User: The target is a KOW domain-containing protein from Caudoviricetes: MTKFKTGDRVVVARGSNAKLGCKGEVTHYGSVQGTVFVLLDGDTPNNLRWFYEESLDLLVDTPETAPFNLCPKQLAVLEAATELSEARIKFEKALDALNNKQ

The starting design is a 67-residue minibinder: SRIRRMIRQARRIARLVPDLRQDAIALINQLKEISEDSPDFEMQADFFRRLMALARRKIREQLAANN

In silico complex, binder last:
């Protein structure tokens, strides 16, 4: 039924002059029927944009055609988030070890 | 202006209708990037009209619910 699914790579092919040619990743369908939320390359995850389905075309991702267009600040946030996730995993493993009675 | 009025109503939707908050915030942000002369204006206005219709329906449902 739906044209796209979460994680699909898309390009704004029509209907939006400001973002024409921009690429991104589908996150979810909006509450307004026929709309799709997309994280455009270079935008932060808290700045999702809606588009109508008909404005978007699927992209076939290859390593050469799926670049990360992230500014230095966005890269720093992602690196910090990764470090936090790793620290959380390490803490949880230590807690599990503590709870693992002999 | 039409944009300012749409933003004001979208803020009300974001405050009053939790299910539509993300959609309303996205509309506000996208409206702030354009002017009424923008070729994208009518697309944003169409989304606004559809969002308003949906918000009115959800508010009626909230008022009818026993909470």
């Amino acid at each position: 039924m739906t044209k796209f699914k979460t994680g699909d790579r898309v390009v704004v092919a029509r209907g939006s002059n400001a973002k024409l040619g921009c690429k991104g990743e589908v996150t979810h369908y909006g509450s307004v029927q026929g709309t799709v939320f997309v994280l455009l390359d270079g935008d932060t995850p808290n700045n999702l944009r809606w588009f109508y389905e008909e404005s978007l075309d699927l992209l076939v991702d290859t390593p050469e055609t799926a670049p990360f267009n992230l500014c230095p600040k966005q890269l720093a946030v992602l690196e910090a988030a990764t470090e936090l996730s790793e620290a959380r995993i390490k803490f949880e493993k230590a807690l599990d070890a503590l709870n693992n009675k002999q | 202006s039409r944009i300012r009025r749409m933003i004001r109503q979208a803020r009300r939707i974001a405050r009053l209708v939790p299910d539509l908050r993300q959609d309303a915030i996205a509309l506000i942000n996208q409206l702030k990037e354009i002017s009424e002369d923008s070729p994208d204006f009518e697309m944003q206005a169409d989304f606004f009209r559809r969002l308003m219709a949906l918000a009115r329906r959800k508010i009626r449902e909230q008022l009818a619910a026993n909470n």

How does it sit?

Model: The binder's second and third helices lie across the target's strand residues F37, R49, W50 and Y52, and reach the loops around target N17, S31 and V32. All structures and binding outcomes here are computed, with no experiment behind them. Each variant is compared with the parent sequence, the best design up to that point.

User: Binder E33 forms a salt bridge with target R49, and D46 hydrogen-bonds to target Y52. What do E33D and D46F do?

Model: Predicted binding is much weaker, with no reliable pose, so the parent sequence stays. Aspartate may fall short of the arginine, and phenylalanine cannot accept the hydrogen bond.

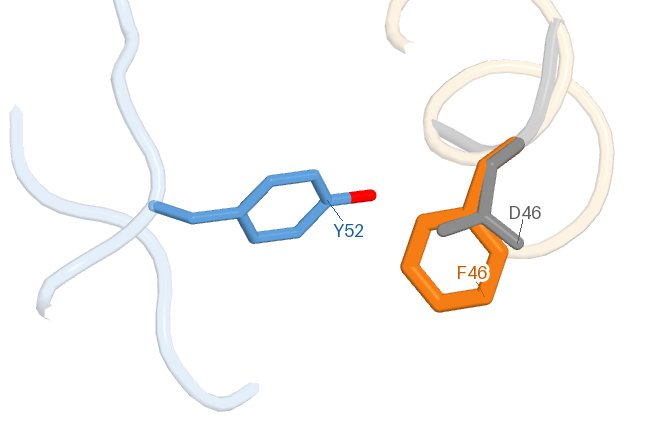
D46F near target Y52, with the old side chain gray, the new one orange and target residues blue. Throughout, dashed lines are the polar contacts of just the one model drawn; the discussion ignores those that don't recur across predictions.

User: Binder D23 hydrogen-bonds to target S31 and touches F37, while binder F47 rests on target V32, T35 and W50. What about D23L with F47L?

Model: The pair gives far weaker predicted binding and no dependable placement. Lost hydrogen bonds, a lost aromatic ring or both could be responsible.

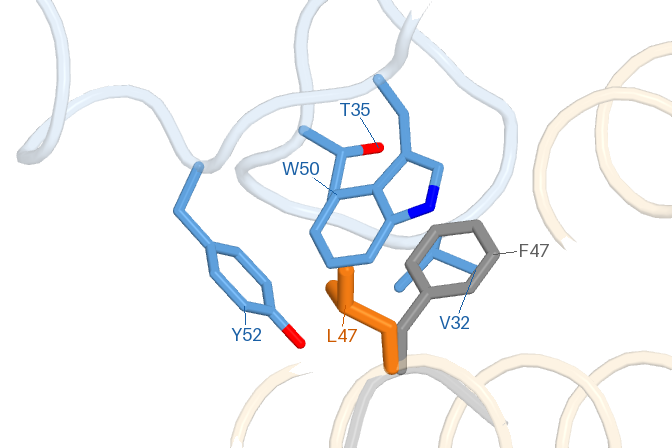
F47L beside target V32, T35, W50 and Y52.

User: Suppose F47L comes with M43W, where the methionine lies against target G15, S16, W50 and Y52?

Model: Predicted binding weakens sharply, and the pose is uncertain. Tryptophan may crowd the site, though F47L could explain the loss too.

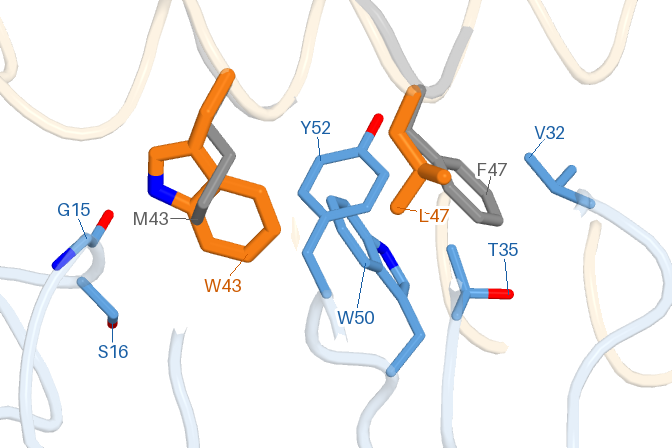
M43W and F47L among target G15, S16, V32, T35, W50 and Y52.

User: And D23N alone, at the contact with target S31?

Model: Binding is predicted to be much weaker, without a trustworthy pose. Asparagine keeps the size but loses the charge and turns an acceptor into a donor. Target S31 probably favors a carboxylate for its backbone and hydroxyl.

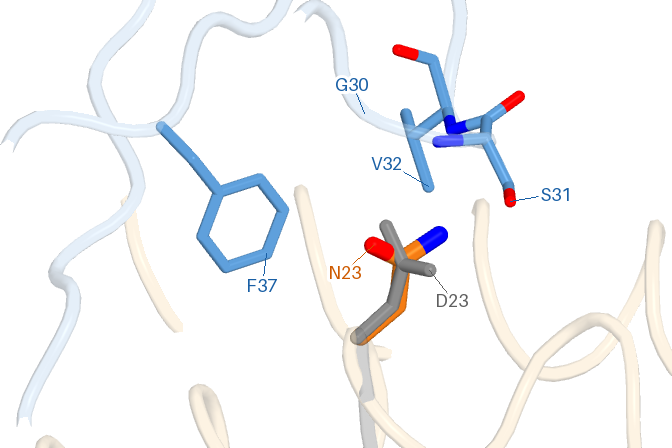
D23N near target S31 and F37.

User: Binder A26 touches target F37, and binder R50 leans on target V32. How do A26L and R50E fare?

Model: They leave predicted binding far weaker and the placement unresolved. Leucine may not fit where alanine does, or the charge reversal may be costly.

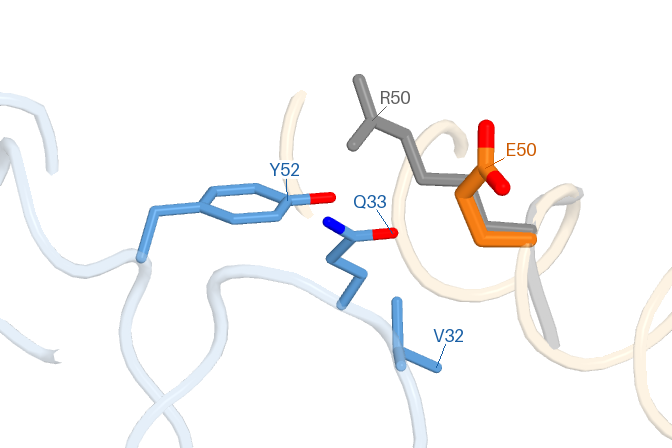
R50E near target V32, Q33 and Y52.

User: Binder D40 touches target S16 and hydrogen-bonds to the backbone of N17 and A18. What does D40A do?

Model: Predicted binding becomes much weaker. Alanine still touches target N17 but makes no hydrogen bonds, and binder P39 loses N17 while M43 shifts from S16 to N17. The aspartate likely anchors this loop.

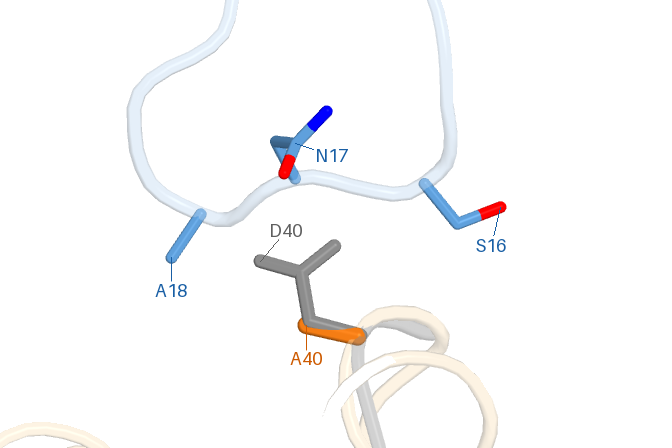
D40A beside target S16, N17 and A18.

User: Binder Q22 hydrogen-bonds to target H28. What happens with Q22I?

Model: Predicted binding is stronger, and this becomes the parent sequence. Isoleucine settles against target F37. Covering that ring with a nonpolar side chain apparently outweighs losing both the H28 bond and one from binder F47's backbone to target Y52.

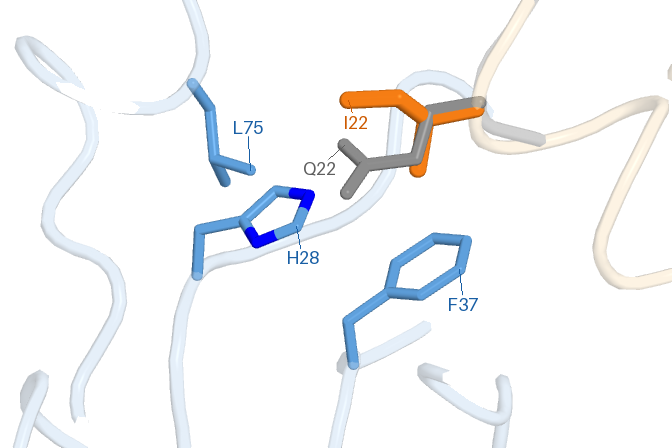
Q22I with target H28, F37 and L75.

User: Binder P18 sits in a loop with no regular target contact. What about P18R?

Model: The result is far weaker predicted binding, with no settled pose. Contacts don't explain it; proline's rigidity may help shape the binder's loop.

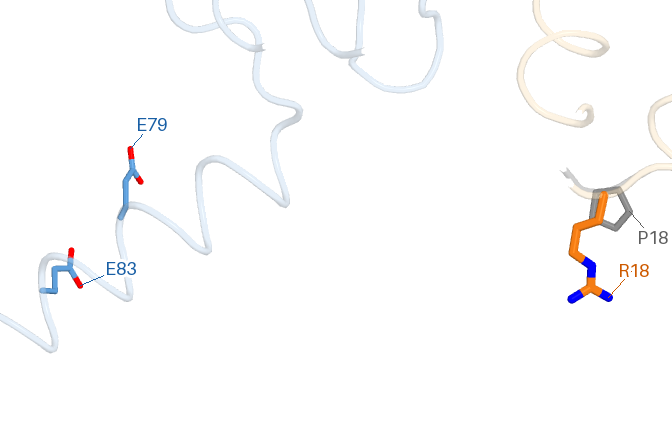
P18R with target E79 and E83.

User: In the binder's third helix, L51 touches target V32 and I59 makes no lasting contact. What follows from L51I and I59L?

Model: Binding is predicted to be stronger, so both enter the parent sequence. Yet I51 only grazes target V32, and L59 stays off the interface, so the contacts offer no explanation. Leucine at 59 might suit the helix better.

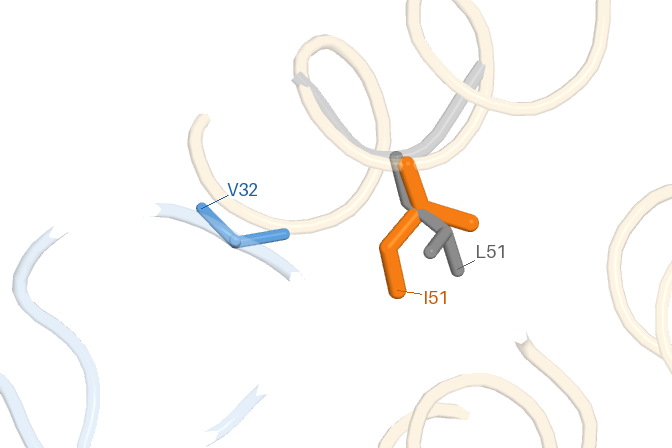
L51I beside target V32.

User: Binder Q30 lies on target R49 and W50 and hydrogen-bonds to the W50 backbone. What if Q30N joins F47W, at the contact with target V32, T35 and W50?

Model: Predicted binding turns much weaker, and no convincing complex emerges. Asparagine may be too short for the bond, or tryptophan too large for the site.

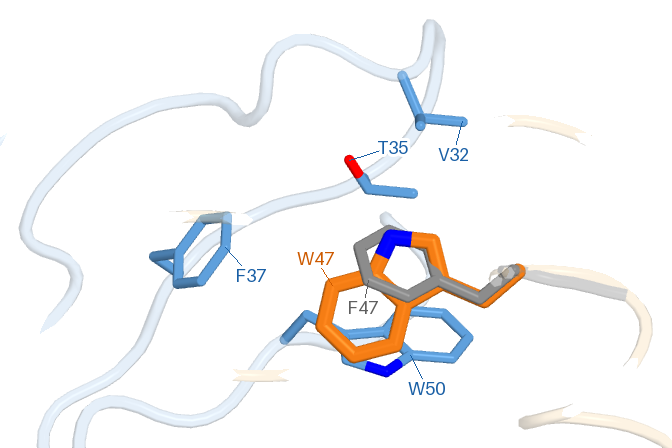
F47W among target V32, T35, F37 and W50.

User: And Q30W with F47I, at those same positions?

Model: This also yields far weaker predicted binding and an unreliable pose. Tryptophan probably cannot reproduce glutamine's backbone bond, and isoleucine lacks a flat ring.

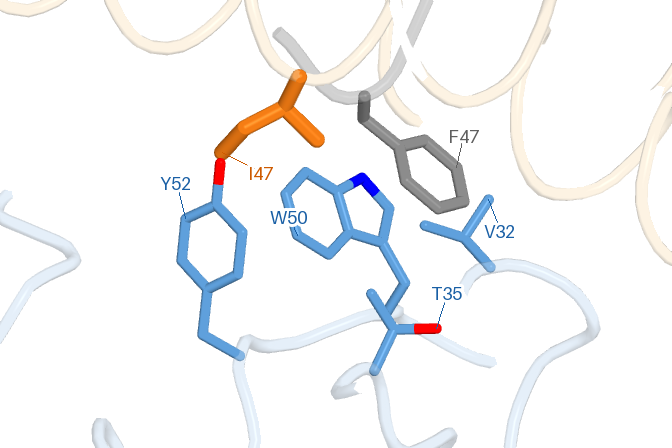
F47I among target V32, T35, W50 and Y52.

User: In the parent sequence, Q44 touches and hydrogen-bonds to target W50. How does Q44W fare with F47V?

Model: Much weaker binding is predicted, with the placement in doubt. Both changes disturb the surroundings of target W50, one adding bulk and one removing it, and either could be the cause.

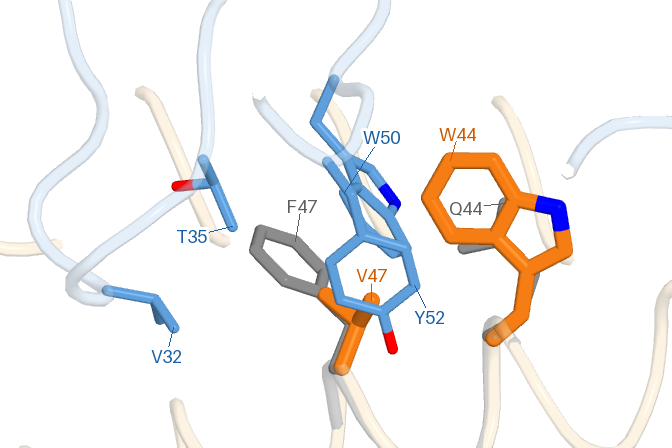
Q44W and F47V around target V32, T35, W50 and Y52.

User: Binder L20, in a loop, just brushes target S31. What does L20Y do?

Model: Predicted binding is about the same, so the parent sequence keeps leucine. Tyrosine rests on target S31 and binder I51 meets V32 more fully, but binder D19 loses a backbone hydrogen bond to S31 and P39 leaves target N17. These shifts may cancel.

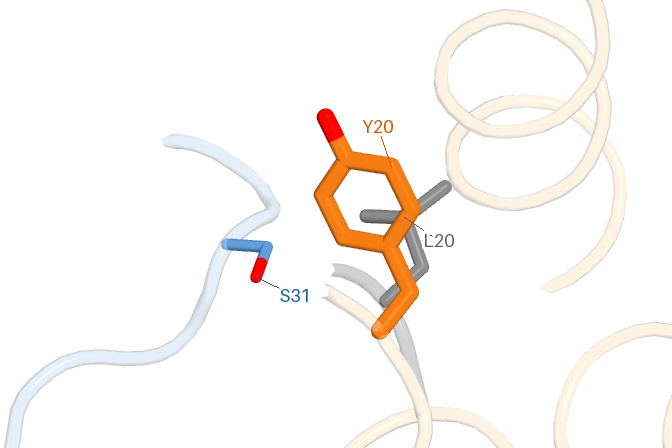
L20Y beside target S31.

User: Binder N29 skims target N47. What about N29Q with Q44T, at the bond to target W50?

Model: Predicted binding comes out far weaker. Q29 only grazes target N46 and N47, and T44 hardly reaches W50. Binder Q30 gains a hydrogen bond to W50, but the lost glutamine contact plausibly matters more.

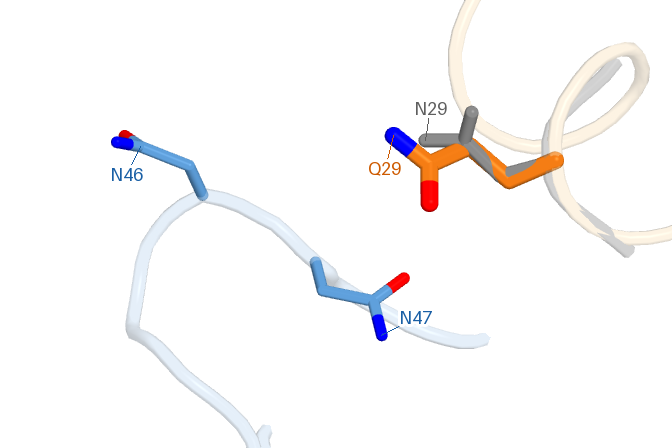
N29Q near target N46 and N47.

User: Binder M43 now lies on target W50 and Y52. And M43V?

Model: Predicted binding is essentially unchanged, and methionine stays. Valine touches both rings too, suggesting that a smaller nonpolar side chain suffices.

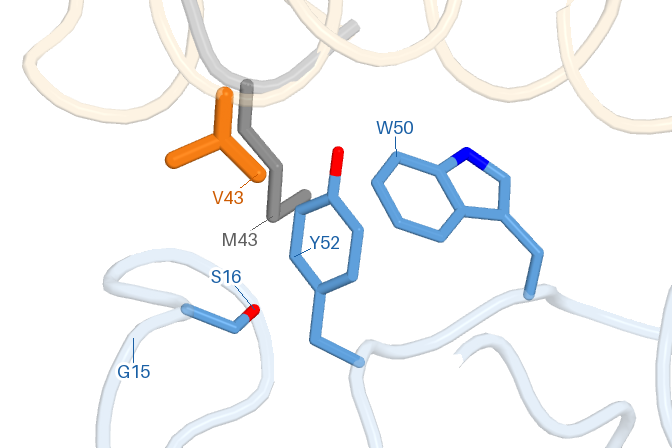
M43V with target G15, S16, W50 and Y52.

User: What of E33Q and Q44L, where the binder pairs with target R49 and hydrogen-bonds to W50?

Model: Together they make predicted binding much weaker, leaving no credible pose. Glutamine removes the charge and leucine the hydrogen-bonding group; both may contribute.

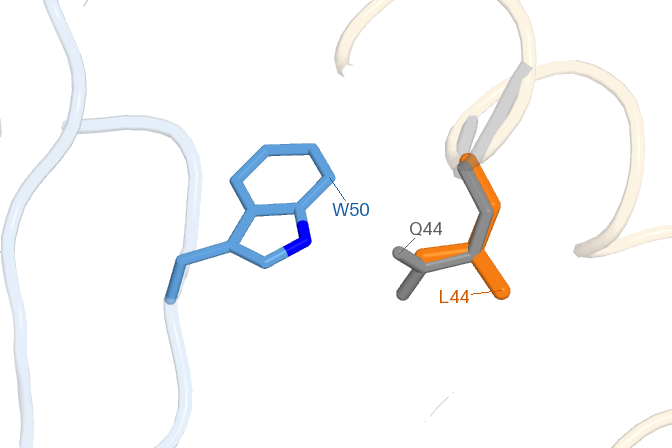
Q44L beside target W50.

User: How does D23W do, replacing the aspartate that bonds to target S31?

Model: Far weaker binding is predicted, with no clear placement. As with asparagine, the carboxylate is gone, and the large ring may also crowd the target's loop.

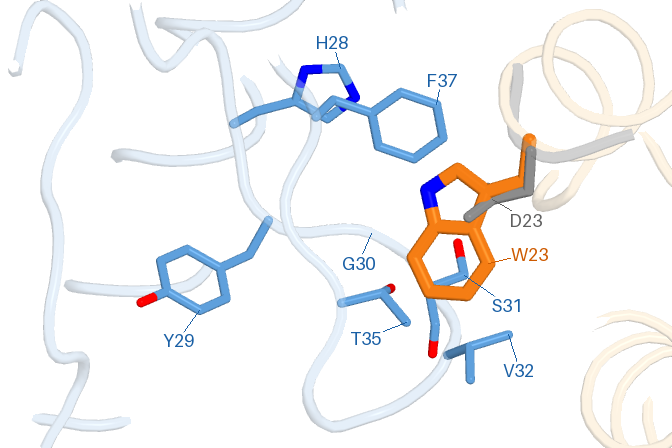
D23W near target H28, S31, V32 and F37.

User: Binder L20 and I51 lightly touch target S31 and V32, respectively. What about L20Y with I51L?

Model: Predicted binding is stronger, giving a new parent sequence. Y20 rests on target S31 and L51 on V32, although binder D19 loses its backbone bond to S31. Since L20Y alone is neutral, restoring leucine probably helps, by itself or together with tyrosine. That hints that I59L drives the earlier gain.

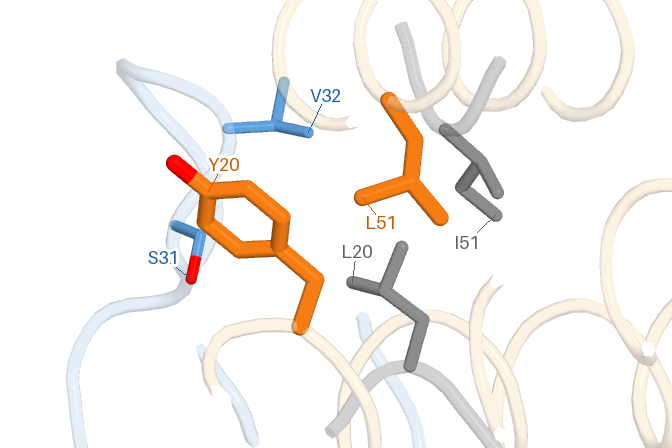
L20Y and I51L beside target S31 and V32.

User: Binder E33 pairs with target R49, and P39 touches target N17. What do E33Q and P39Q do?

Model: Predicted binding is much weaker, so neither is kept. The glutamines hydrogen-bond to target R49 and N17, but the salt bridge is gone and binder D40 no longer presses against N17. Losing the charge or proline's stiffness could account for it.

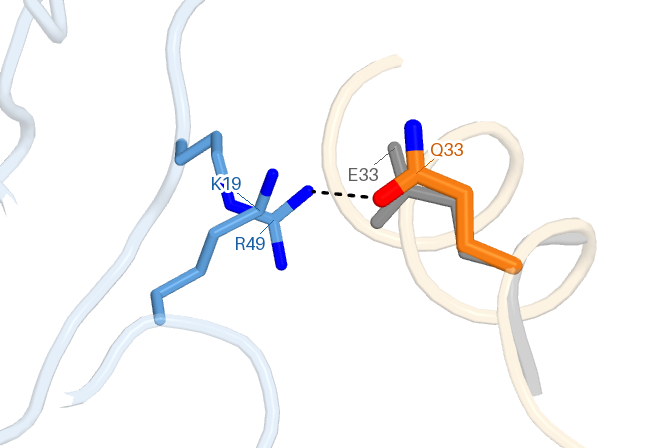
E33Q near target K19 and R49.

User: Which design is best overall?

Model: The one carrying L20Y, Q22I and I59L, with a confidently modelled interface and far stronger predicted binding than the start: SRIRRMIRQARRIARLVPDYRIDAIALINQLKEISEDSPDFEMQADFFRRLMALARRKLREQLAANN

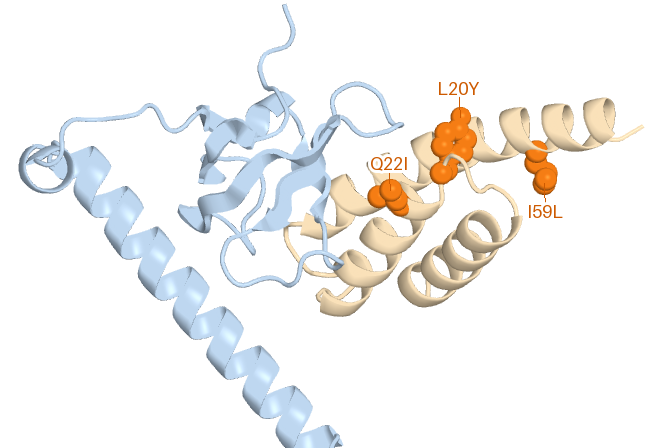
The final complex, with the target pale blue, the binder pale orange and side chains differing from the start as orange spheres.

User: What does this target want from a binder?

Model: The predictions favor a nonpolar center with well-placed polar anchors. Single changes give the clearest evidence: aspartate at binder 23 for target S31, aspartate at 40 for the backbone of target N17 and A18, isoleucine at 22 against target F37, and proline at 18. Binder 43 accepts methionine or valine against target W50 and Y52, and Y20 with L51 suits target S31 and V32.

Paired changes suggest, less firmly, keeping binder F47 on target V32, T35 and W50, glutamines at 30 and 44 for W50, and glutamate at 33 for target R49. The same caution applies to keeping binder A26, P39, D46 and R50, and to choosing L59. The predictions argue against neutralizing the acidic anchors, replacing F47 or putting tryptophan into the middle of the interface.